Designing an antibody Fv against a DUF423-domain-containing protein

The target is a DUF423-domain-containing protein from Dimargaritaceae, possibly a single domain of it: MASLISHTLFWRLGCVLGASGVGLGAYGSHGFPRQVNGDEQRVGQWRTAVQYQMMHSLALLAAAYSKRSLVASAFLASGTVLFSGTLYLRALNPDQFSGLRRLAPTGGMLLIFGWLALAV

The starting Fv, numbered sequentially along each chain: VH: EVQLVESGGGLVQPGGSLRLSCAASGFTFIFYEMNWVRQAPGKGLEWVGFIAGFLAEQTTEYSTSVKGRFTISRDNSKNTLYLQMNSLRAEDTAVYYCARTFLFSGMDFWGQGTLVTVSS VL: DIQMTQSPSSLSASVGDRVTITCRASSSVGYLHWYQQKPGKAPKLLIYDASKLQSGVPSRFSGSGSGTDYTLTISSLQPEDFATYYCQQDYSDKLTFGQGTKLEIK

Here is the predicted structure of the unmutated complex.
């Protein structure tokens, strides 16, 4: 019962991340480049954040649907939020969020462990 | 065994250019943030800049003293870090070290340094 | 930029002494590291994240502090500890070192 409810919640999270990723991607194509005057590093960070959010929203749906591992789902969910979330914040205001710079690679490592856990 | 070996130092006239290399081995180079740190003769340590690892988009940052004149790059296929120094000044005379950082650790391994002398 | 000010700039001490070196940041930092450097050698990491001892570093070295004020302590000074010590903040995108503290034998 508890694990079935947890898989449903991860499924819903995957749907929310997918839908919001589409919206953030639209902003990343038109609004964000204008807002930062074409700053290539910041635009690239936003684009990468969207790309990873979209890819791992699908991974989270697959993990939740297959019911293979709550550990894998937890790593994928937390890794996505940490990786893409940090990149969005750093792209929006690099100076204000300077202290968060190490959280993106931490999120990336969580995603790696999530994929490996899904294979077991 | 971890190794970092700097090369490319030498004597250069003011206004000149020089490219330093740092050959890395014994660790997974692509995940490490790589730093350049210099030390003028008889003086303290001065951070020059870094290039982040793959999971942090290989973003670069520079100290204000070198920004616009120096460029840090890396070639992950060759496990090599580079420092391109342009518009060199006498105050750039120093031993240049490369050093690695993983996530929240400090610079836990340093090369032996290469001397750059800027003199007419 | 976050400036790091070490105190003292130099000190003399005898083997067996307890030595304390301080590092003050111009604004709050979340990650601070301590390095030892002997003449002609590259720096060596001693303490990372304010208080965590690097592998292979003797337990007589310890670090403490948070925010703006940090301390490196050597509980019983040994002959090999005579060196220059640096603090370094790793919180902001622009890393900075303290000016160094030279520890000399009395």
């Amino acid at each position: 019962m508890a694990s079935l409810i947890s898989h449903t919640l991860f499924w819903r999270l995957g749907c929310v991340l997918g839908a919001s990723g589409v919206g953030l991607g639209a902003y990343g194509s038109h609004g964000f480049p204008r807002q930062v005057n074409g700053d290539e590093q910041r635009v690239g960070q936003w684009r990468t954040a969207v790309q990873y959010q979209m890819m791992h929203s699908l991974a989270l749906l697959a993990a939740a649907y297959s019911k293979r591992s709550l550990v894998a789902s937890a790593f994928l969910a937390s890794g996505t939020v940490l990786f893409s979330g940090t990149l969005y914040l750093r792209a929006l205001n690099p100076d204000q969020f300077s202290g968060l710079r190490r959280l993106a690679p931490t999120g990336g490592m969580l995603l790696i462990f999530g994929w490996l856990a899904l294979a077991v | 065994e971890v190794q970092l070996v700097e090369s490319g130092g030498g004597l250069v006239q003011p206004g000149g250019s020089l490219r330093l290399s740092c050959a890395a081995s014994g660790f997974t180079f692509i995940f490490y943030e790589m730093n350049w740190v210099r030390q003028a003769p008889g003086k303290g340590l001065e951070w020059v800049g870094f290039i982040a690892g793959f999971l942090a988009e290989q973003t670069t940052e520079y100290s204000t003293s070198v920004k616009g004149r120096f460029t840090i790059s890396r070639d992950n296929s060759k496990n090599t870090l580079y420092l391109q120094m342009n518009s060199l000044r006498a105050e750039d005379t120093a031993v240049y070290y490369c050093a690695r950082t993983f996530l929240f650790s400090g610079m836990d391994f340093w090369g032996q340094g290469t001397l750059v002398t800027v003199s007419s | 930029d976050i400036q790091m000010t070490q105190s003292p700039s130099s000190l003399s001490a005898s083997v067996g002494d307890r030595v304390t070196i301080t590092c003050r940041a111009s604004s709050s930092v979340g990650y601070l590291h301590w390095y030892q450097q002997k003449p002609g050698k590259a720096p060596k990491l001693l303490i990372y994240d304010a208080s965590k001892l690097q592998s292979g570093v003797p337990s007589r070295f310890s670090g403490s502090g948070s925010g703006t004020d940090y301390t490196l302590t050597i509980s019983s000074l040994q002959p090999e500890d005579f060196a220059t010590y640096y603090c370094q903040q790793d919180y902001s995108d622009k890393l900075t070192f303290g000016q160094g503290t030279k520890l000399e034998i009395k």

All structures and binding effects here are model predictions, so experiments might show something different.

What happens when heavy-chain L55S + light-chain L95W is applied to the starting design? The result is a large predicted loss. Heavy-chain Leu55, in CDR-H2, lies against the target's Pro105, Gly108 and Met109, while light-chain Leu95, in CDR-L3, only grazes target Arg101. The edited Fv cannot be placed reliably, so its contacts are unknown. Serine may be too small and polar for that nonpolar patch, or tryptophan too bulky for its site.

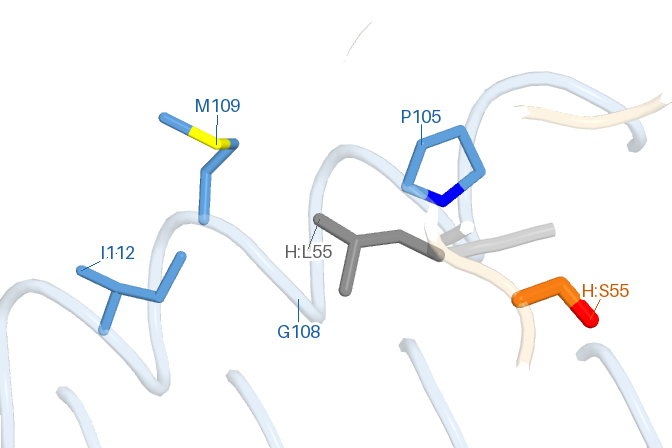
Heavy-chain L55S beside target Pro105, Gly108, Met109 and Ile112, with the old side chain in gray, the new one in orange and the target's residues in blue. These views use one predicted model apiece and draw its polar contacts as dashes; the discussion ignores those that don't recur across predictions.

How does heavy-chain F50Q + E57H compare with the parent sequence, still the starting design? It is inferior by the score. In CDR-H2, Phe50 rests on target Arg101, and Glu57 lies against target Thr48 and hydrogen-bonds to it. No dependable binding geometry emerges for the variant. An aromatic ring is a good partner for arginine's flat, charged end, so its removal could matter, as could disturbing the hydrogen bond.

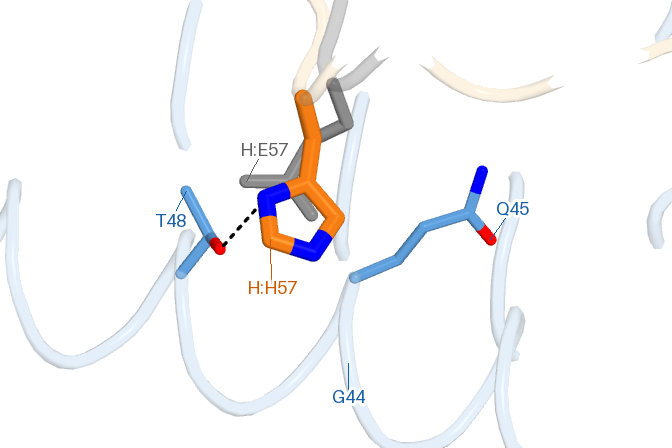
Heavy-chain E57H near target Gly44, Gln45 and Thr48.

What does heavy-chain E33D + E57F do? The calculation disfavors it. Glu33, in CDR-H1, forms salt bridges with target Arg101 and Arg102. Aspartate keeps the charge but has a shorter reach, and a phenylalanine side chain at 57 cannot hydrogen-bond to target Thr48. Either could account for the loss, though the modelled complex is too uncertain to tell.

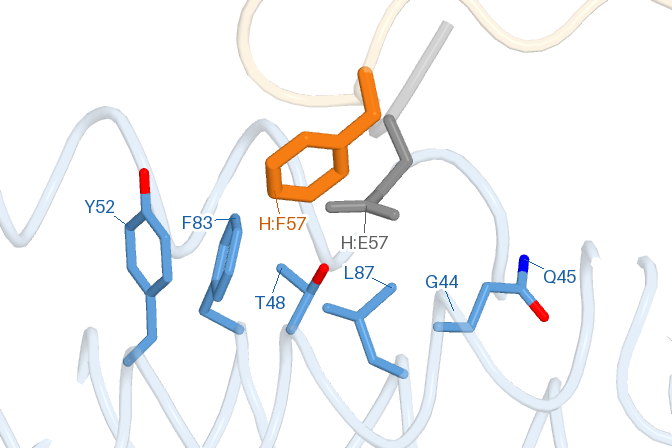
Heavy-chain E57F with target Gly44, Gln45, Thr48, Tyr52, Phe83 and Leu87.

And what of heavy-chain E57Q + F104D? This pair is predicted to be harmful, and its placement on the target is unresolved. Glutamine keeps the shape of Glu57 without the charge, while aspartate removes the CDR-H3 ring that leans on target Arg102. A nearby acid may be a poor substitute for that broad surface. Every replacement of Glu57 has lost, but always alongside another edit, so its own importance is unproven.

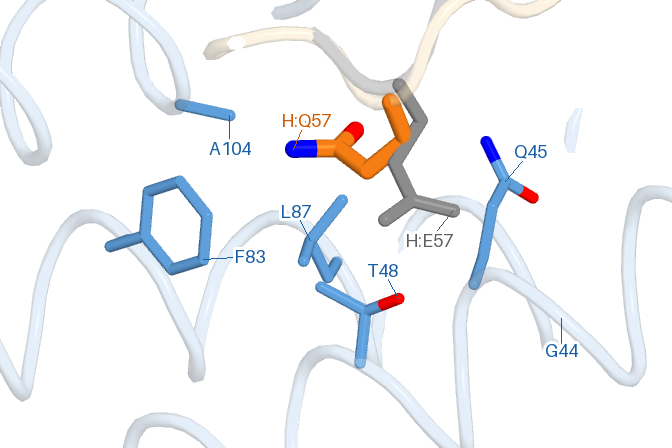
Heavy-chain E57Q with target residues including Gly44, Gln45 and Thr48.

How does heavy-chain L103P + light-chain S92G fare? It is far inferior by the score, with no trustworthy model of the complex. Heavy-chain Leu103, in CDR-H3, makes a backbone hydrogen bond to target Arg102 and sits against target Pro105. Light-chain Ser92, in CDR-L3, only brushes target Ser98 and Arg101. Proline lacks a backbone NH and restricts a loop's shape, making it the likelier cause, though the trial does not isolate it.

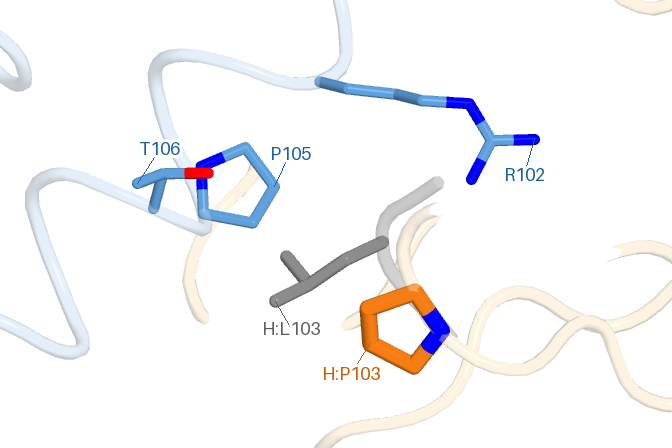
Heavy-chain L103P beside target Arg102, Pro105 and Thr106.

What is the effect of light-chain Y91F alone? It is predicted to be harmless, with no clear gain, and the parent sequence stays. Both tyrosine and phenylalanine at this CDR-L3 position lie on target Gly99. Glycine has no side chain, so a ring can approach the backbone closely, and the hydroxyl appears to add little.

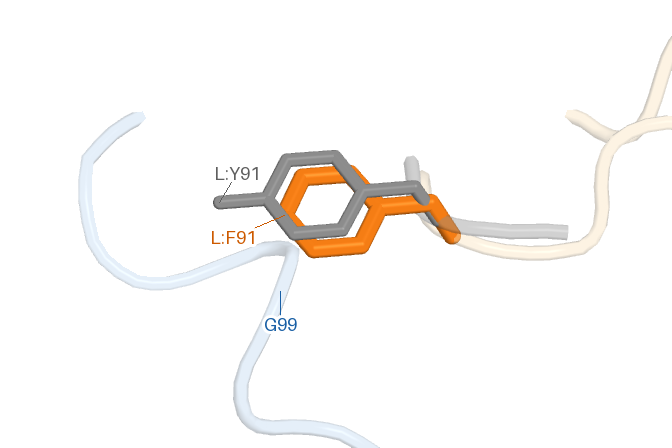
Light-chain Y91F next to target Gly99.

Where does heavy-chain F102E + light-chain Y91N leave the design? It brings a predicted loss. Heavy-chain Phe102, in CDR-H3, has only a glancing contact with target Arg102, and light-chain Tyr91 covers target Gly99. Both rings give way to smaller polar groups, and the Fv's position becomes uncertain. Lost nonpolar surface at either site is a plausible reason.

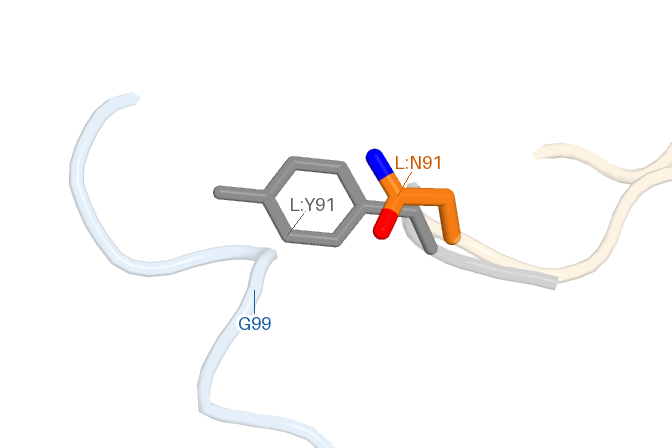
Light-chain Y91N next to target Gly99.

How is heavy-chain S105D received? It is disfavored by the calculation. Ser105, in CDR-H3, just reaches target Arg102, whereas the aspartate makes no lasting contact with the target. No salt bridge forms, so the new charge may pay a cost in lost hydration for no return.

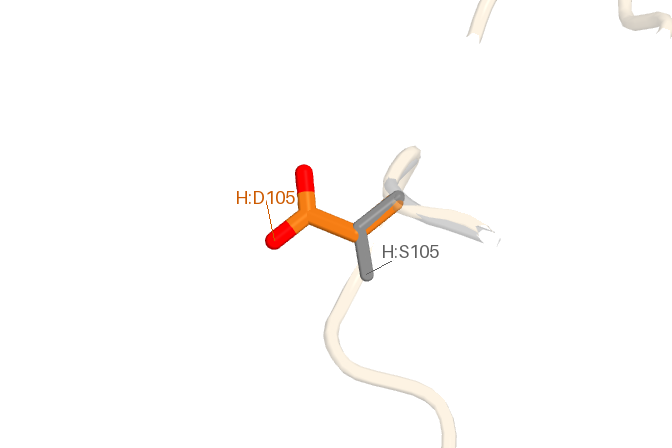
Heavy-chain S105D, with no target residue close enough to be drawn.

What follows from heavy-chain A52L? This edit is a predicted gain, and the variant becomes the parent sequence. Ala52, in CDR-H2, has no persistent target contact, but leucine reaches target Arg101, probably filling unused space beside it. Heavy-chain Thr59 and Thr60 gain hydrogen bonds to target Gln45 and Gln41, respectively, and light-chain Tyr31 settles against target Arg102. Heavy-chain Glu33 loses its salt bridge to that arginine, a cost apparently outweighed by the new fit.

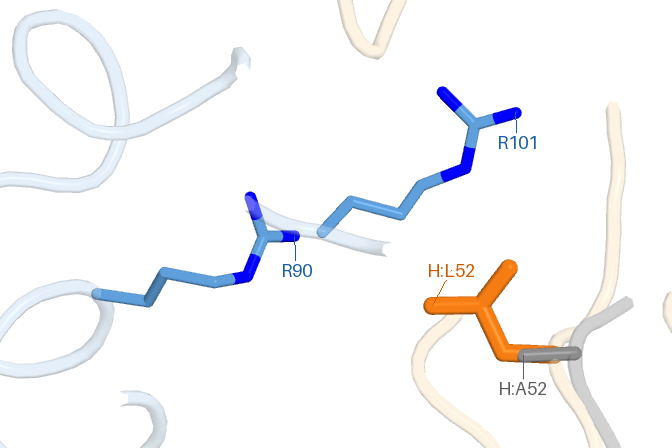
Heavy-chain A52L with target Arg90 and Arg101.

On this parent sequence, how does light-chain Y31L + Y91F perform? It is superior by the score, and both edits are carried forward. Phe91 keeps the contact with target Gly99, while Leu31, in CDR-L1, touches target Arg102 more lightly than the tyrosine did. The earlier neutrality of Y91F points toward Y31L, but that test used a different parent sequence. The contacts do not explain the gain.

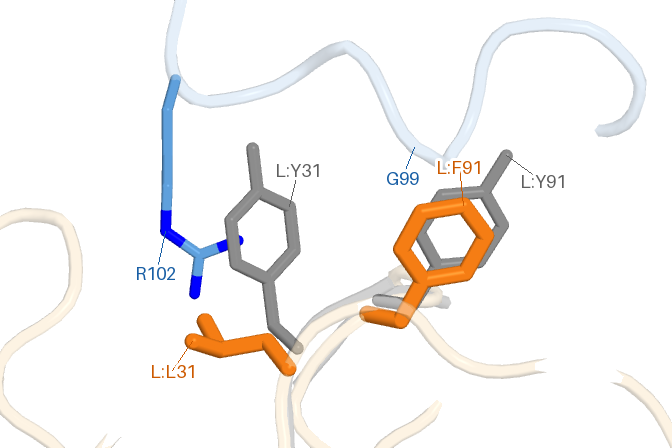
Light-chain Y91F and Y31L with target Gly99 and Arg102.

What does light-chain L95Q change? It is predicted to be helpful and joins the parent sequence. Leucine and glutamine both sit at the fringe of target Arg101. A polar amide may suit the surroundings of a charged group better, but no new contact confirms this.

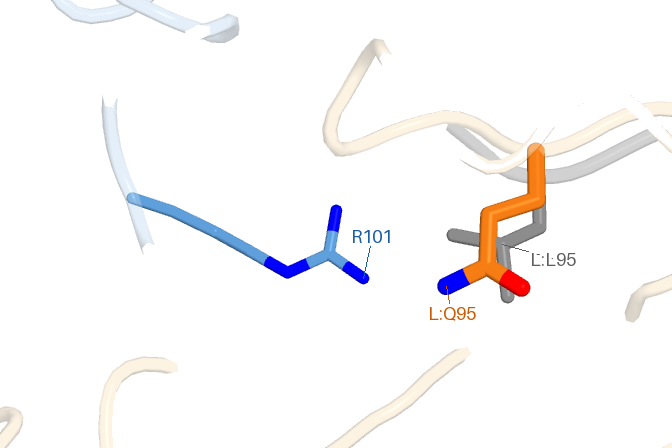
Light-chain L95Q near target Arg101.

What comes of heavy-chain L52A + light-chain F91H? The calculation strongly disfavors the pair. Alanine gives up the contact that Leu52 made with target Arg101, while His91 still lies on target Gly99. The hydrogen bond from heavy-chain Thr59 to target Gln45 disappears, as do the contact of heavy-chain Leu103 with target Met109 and the salt bridge from light-chain Asp93 to target Arg101. New contacts, such as heavy-chain Phe31 on target Ile112, do not compensate. Undoing the helpful A52L probably explains part of the loss, and the more polar histidine may add to it.

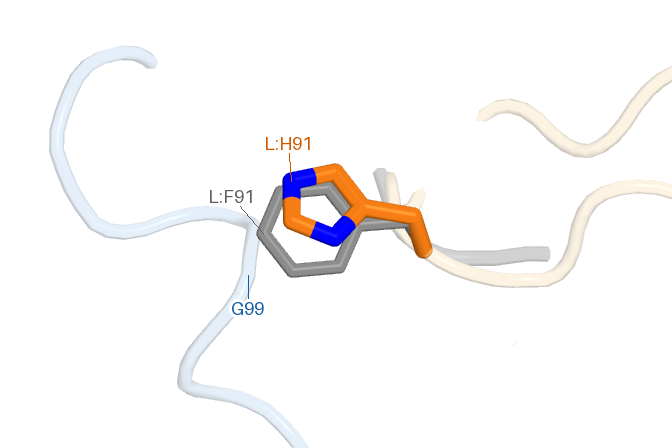
Light-chain F91H next to target Gly99.

How does heavy-chain L55W compare? It is inferior by the score. Leu55 rests on target Pro105 and Gly108, and tryptophan keeps both while also reaching target Phe83 and Ile112. The added contacts thus bring no benefit, perhaps because the large ring fits awkwardly against the helix. Together with the serine trial, this suggests a preference for a medium-sized nonpolar side chain.

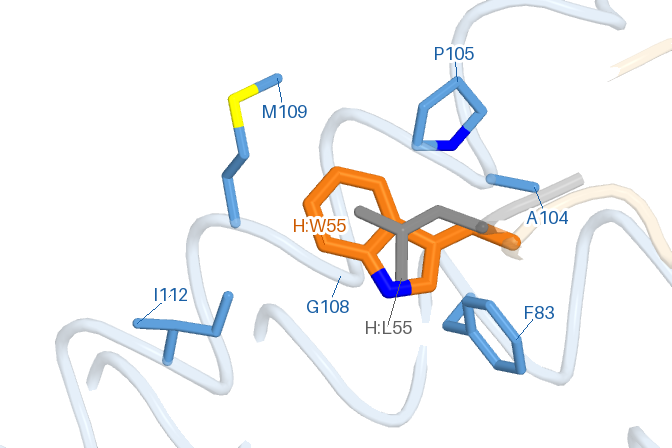
Heavy-chain L55W with target residues including Phe83, Pro105, Gly108 and Ile112.

What results from heavy-chain F104W + light-chain S92G? The calculation favors it, and both edits enter the parent sequence. Trp104 lies on target Arg102 as phenylalanine did, now with a broader ring. Gly92 keeps the backbone hydrogen bond that Ser92 makes to target Arg101 in the preceding design. Light-chain Phe91 gains a backbone hydrogen bond to target Arg102 and heavy-chain Ala56 meets target Pro105, while light-chain Asp93 loses its bonds to target Ser98 and Arg101. The larger ring or a more flexible loop could be responsible. That S92G is tolerated here adds to the suspicion that proline caused the earlier loss.

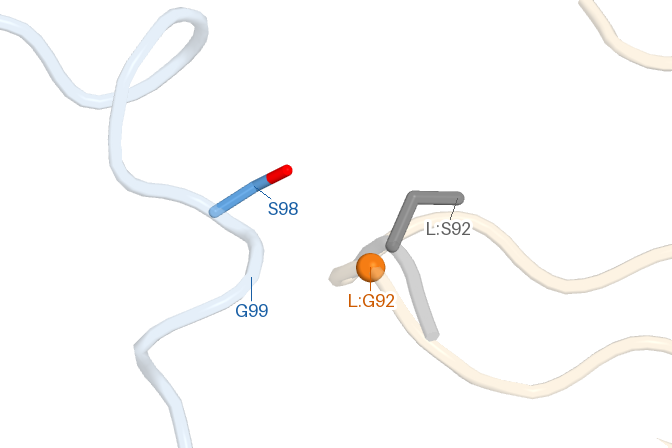
Light-chain S92G beside target Ser98 and Gly99.

What is the outcome of heavy-chain F50K + L103I? It is predicted to be very harmful, and neither edit is kept. Lys50 still lies against target Arg101, but now puts one positive charge beside another. Ile103 retains the backbone hydrogen bond to target Arg102 but loses contact with target Pro105. Heavy-chain Leu55 and Ala56 also leave that proline, and Leu52 leaves target Arg101, although heavy-chain Phe54 moves onto target Pro105 and Gly108. Charge repulsion and isoleucine's different branching may both unsettle the interface.

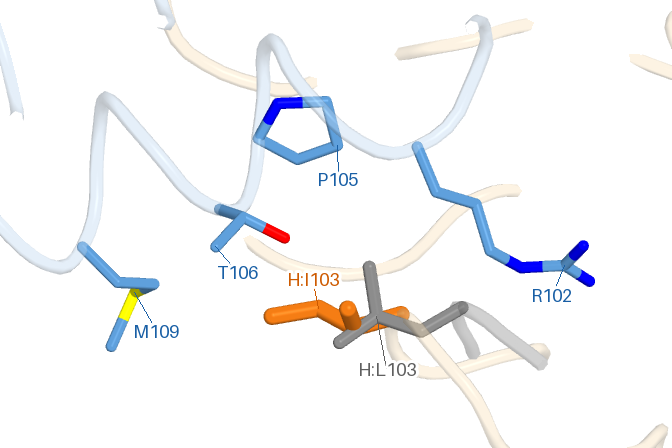
Heavy-chain L103I with target Arg102, Pro105, Thr106 and Met109.

The best design overall combines heavy-chain A52L + F104W with light-chain Y31L + Y91F + S92G + L95Q. It is far superior to the start by the score, and its interface is modelled with confidence.

Its sequence is: VH: EVQLVESGGGLVQPGGSLRLSCAASGFTFIFYEMNWVRQAPGKGLEWVGFILGFLAEQTTEYSTSVKGRFTISRDNSKNTLYLQMNSLRAEDTAVYYCARTFLWSGMDFWGQGTLVTVSS VL: DIQMTQSPSSLSASVGDRVTITCRASSSVGLLHWYQQKPGKAPKLLIYDASKLQSGVPSRFSGSGSGTDYTLTISSLQPEDFATYYCQQDFGDKQTFGQGTKLEIK

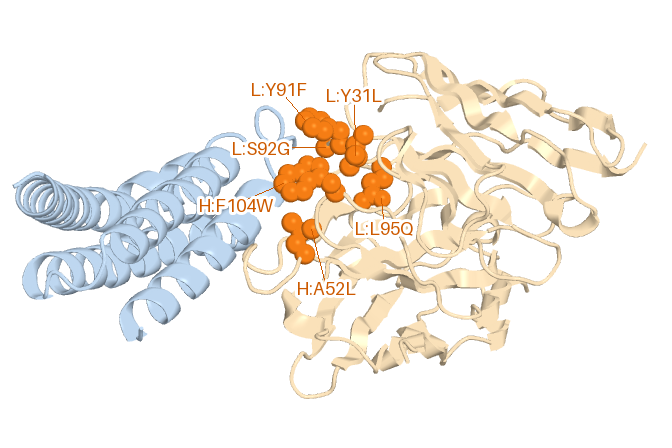
The whole final complex, with the target in pale blue, the binder in pale orange and the side chains that differ from the start as orange spheres.

The predictions favor a binder built around the target's Arg101 and Arg102. Aromatic and aliphatic side chains cover them, with heavy-chain Phe50 and Leu52 on Arg101 and heavy-chain Trp104 on Arg102. Acids supply salt bridges: heavy-chain Glu33 to Arg101, light-chain Asp90 to both, and light-chain Asp93 to the target's Arg90. Backbone hydrogen bonds from heavy-chain Leu103 and light-chain Phe91 and Gly92 also hold the arginine pair.

Around this core, the models favor leucines at heavy-chain 55 and 103 against target Pro105, heavy-chain Phe102 against target Met109, a ring at light-chain 91 over target Gly99, leucine at light-chain 31 and glutamine at light-chain 95. Heavy-chain Glu57, Thr59 and Thr60 provide polar partners for target Thr48, Gln45 and Gln41, respectively. On the heavy chain, single edits argue against tryptophan at 55 and an unpaired acid at 105. Paired edits argue, less firmly, against a positive charge at 50, proline or isoleucine at 103, and exchanging the interface's nonpolar side chains for small polar ones.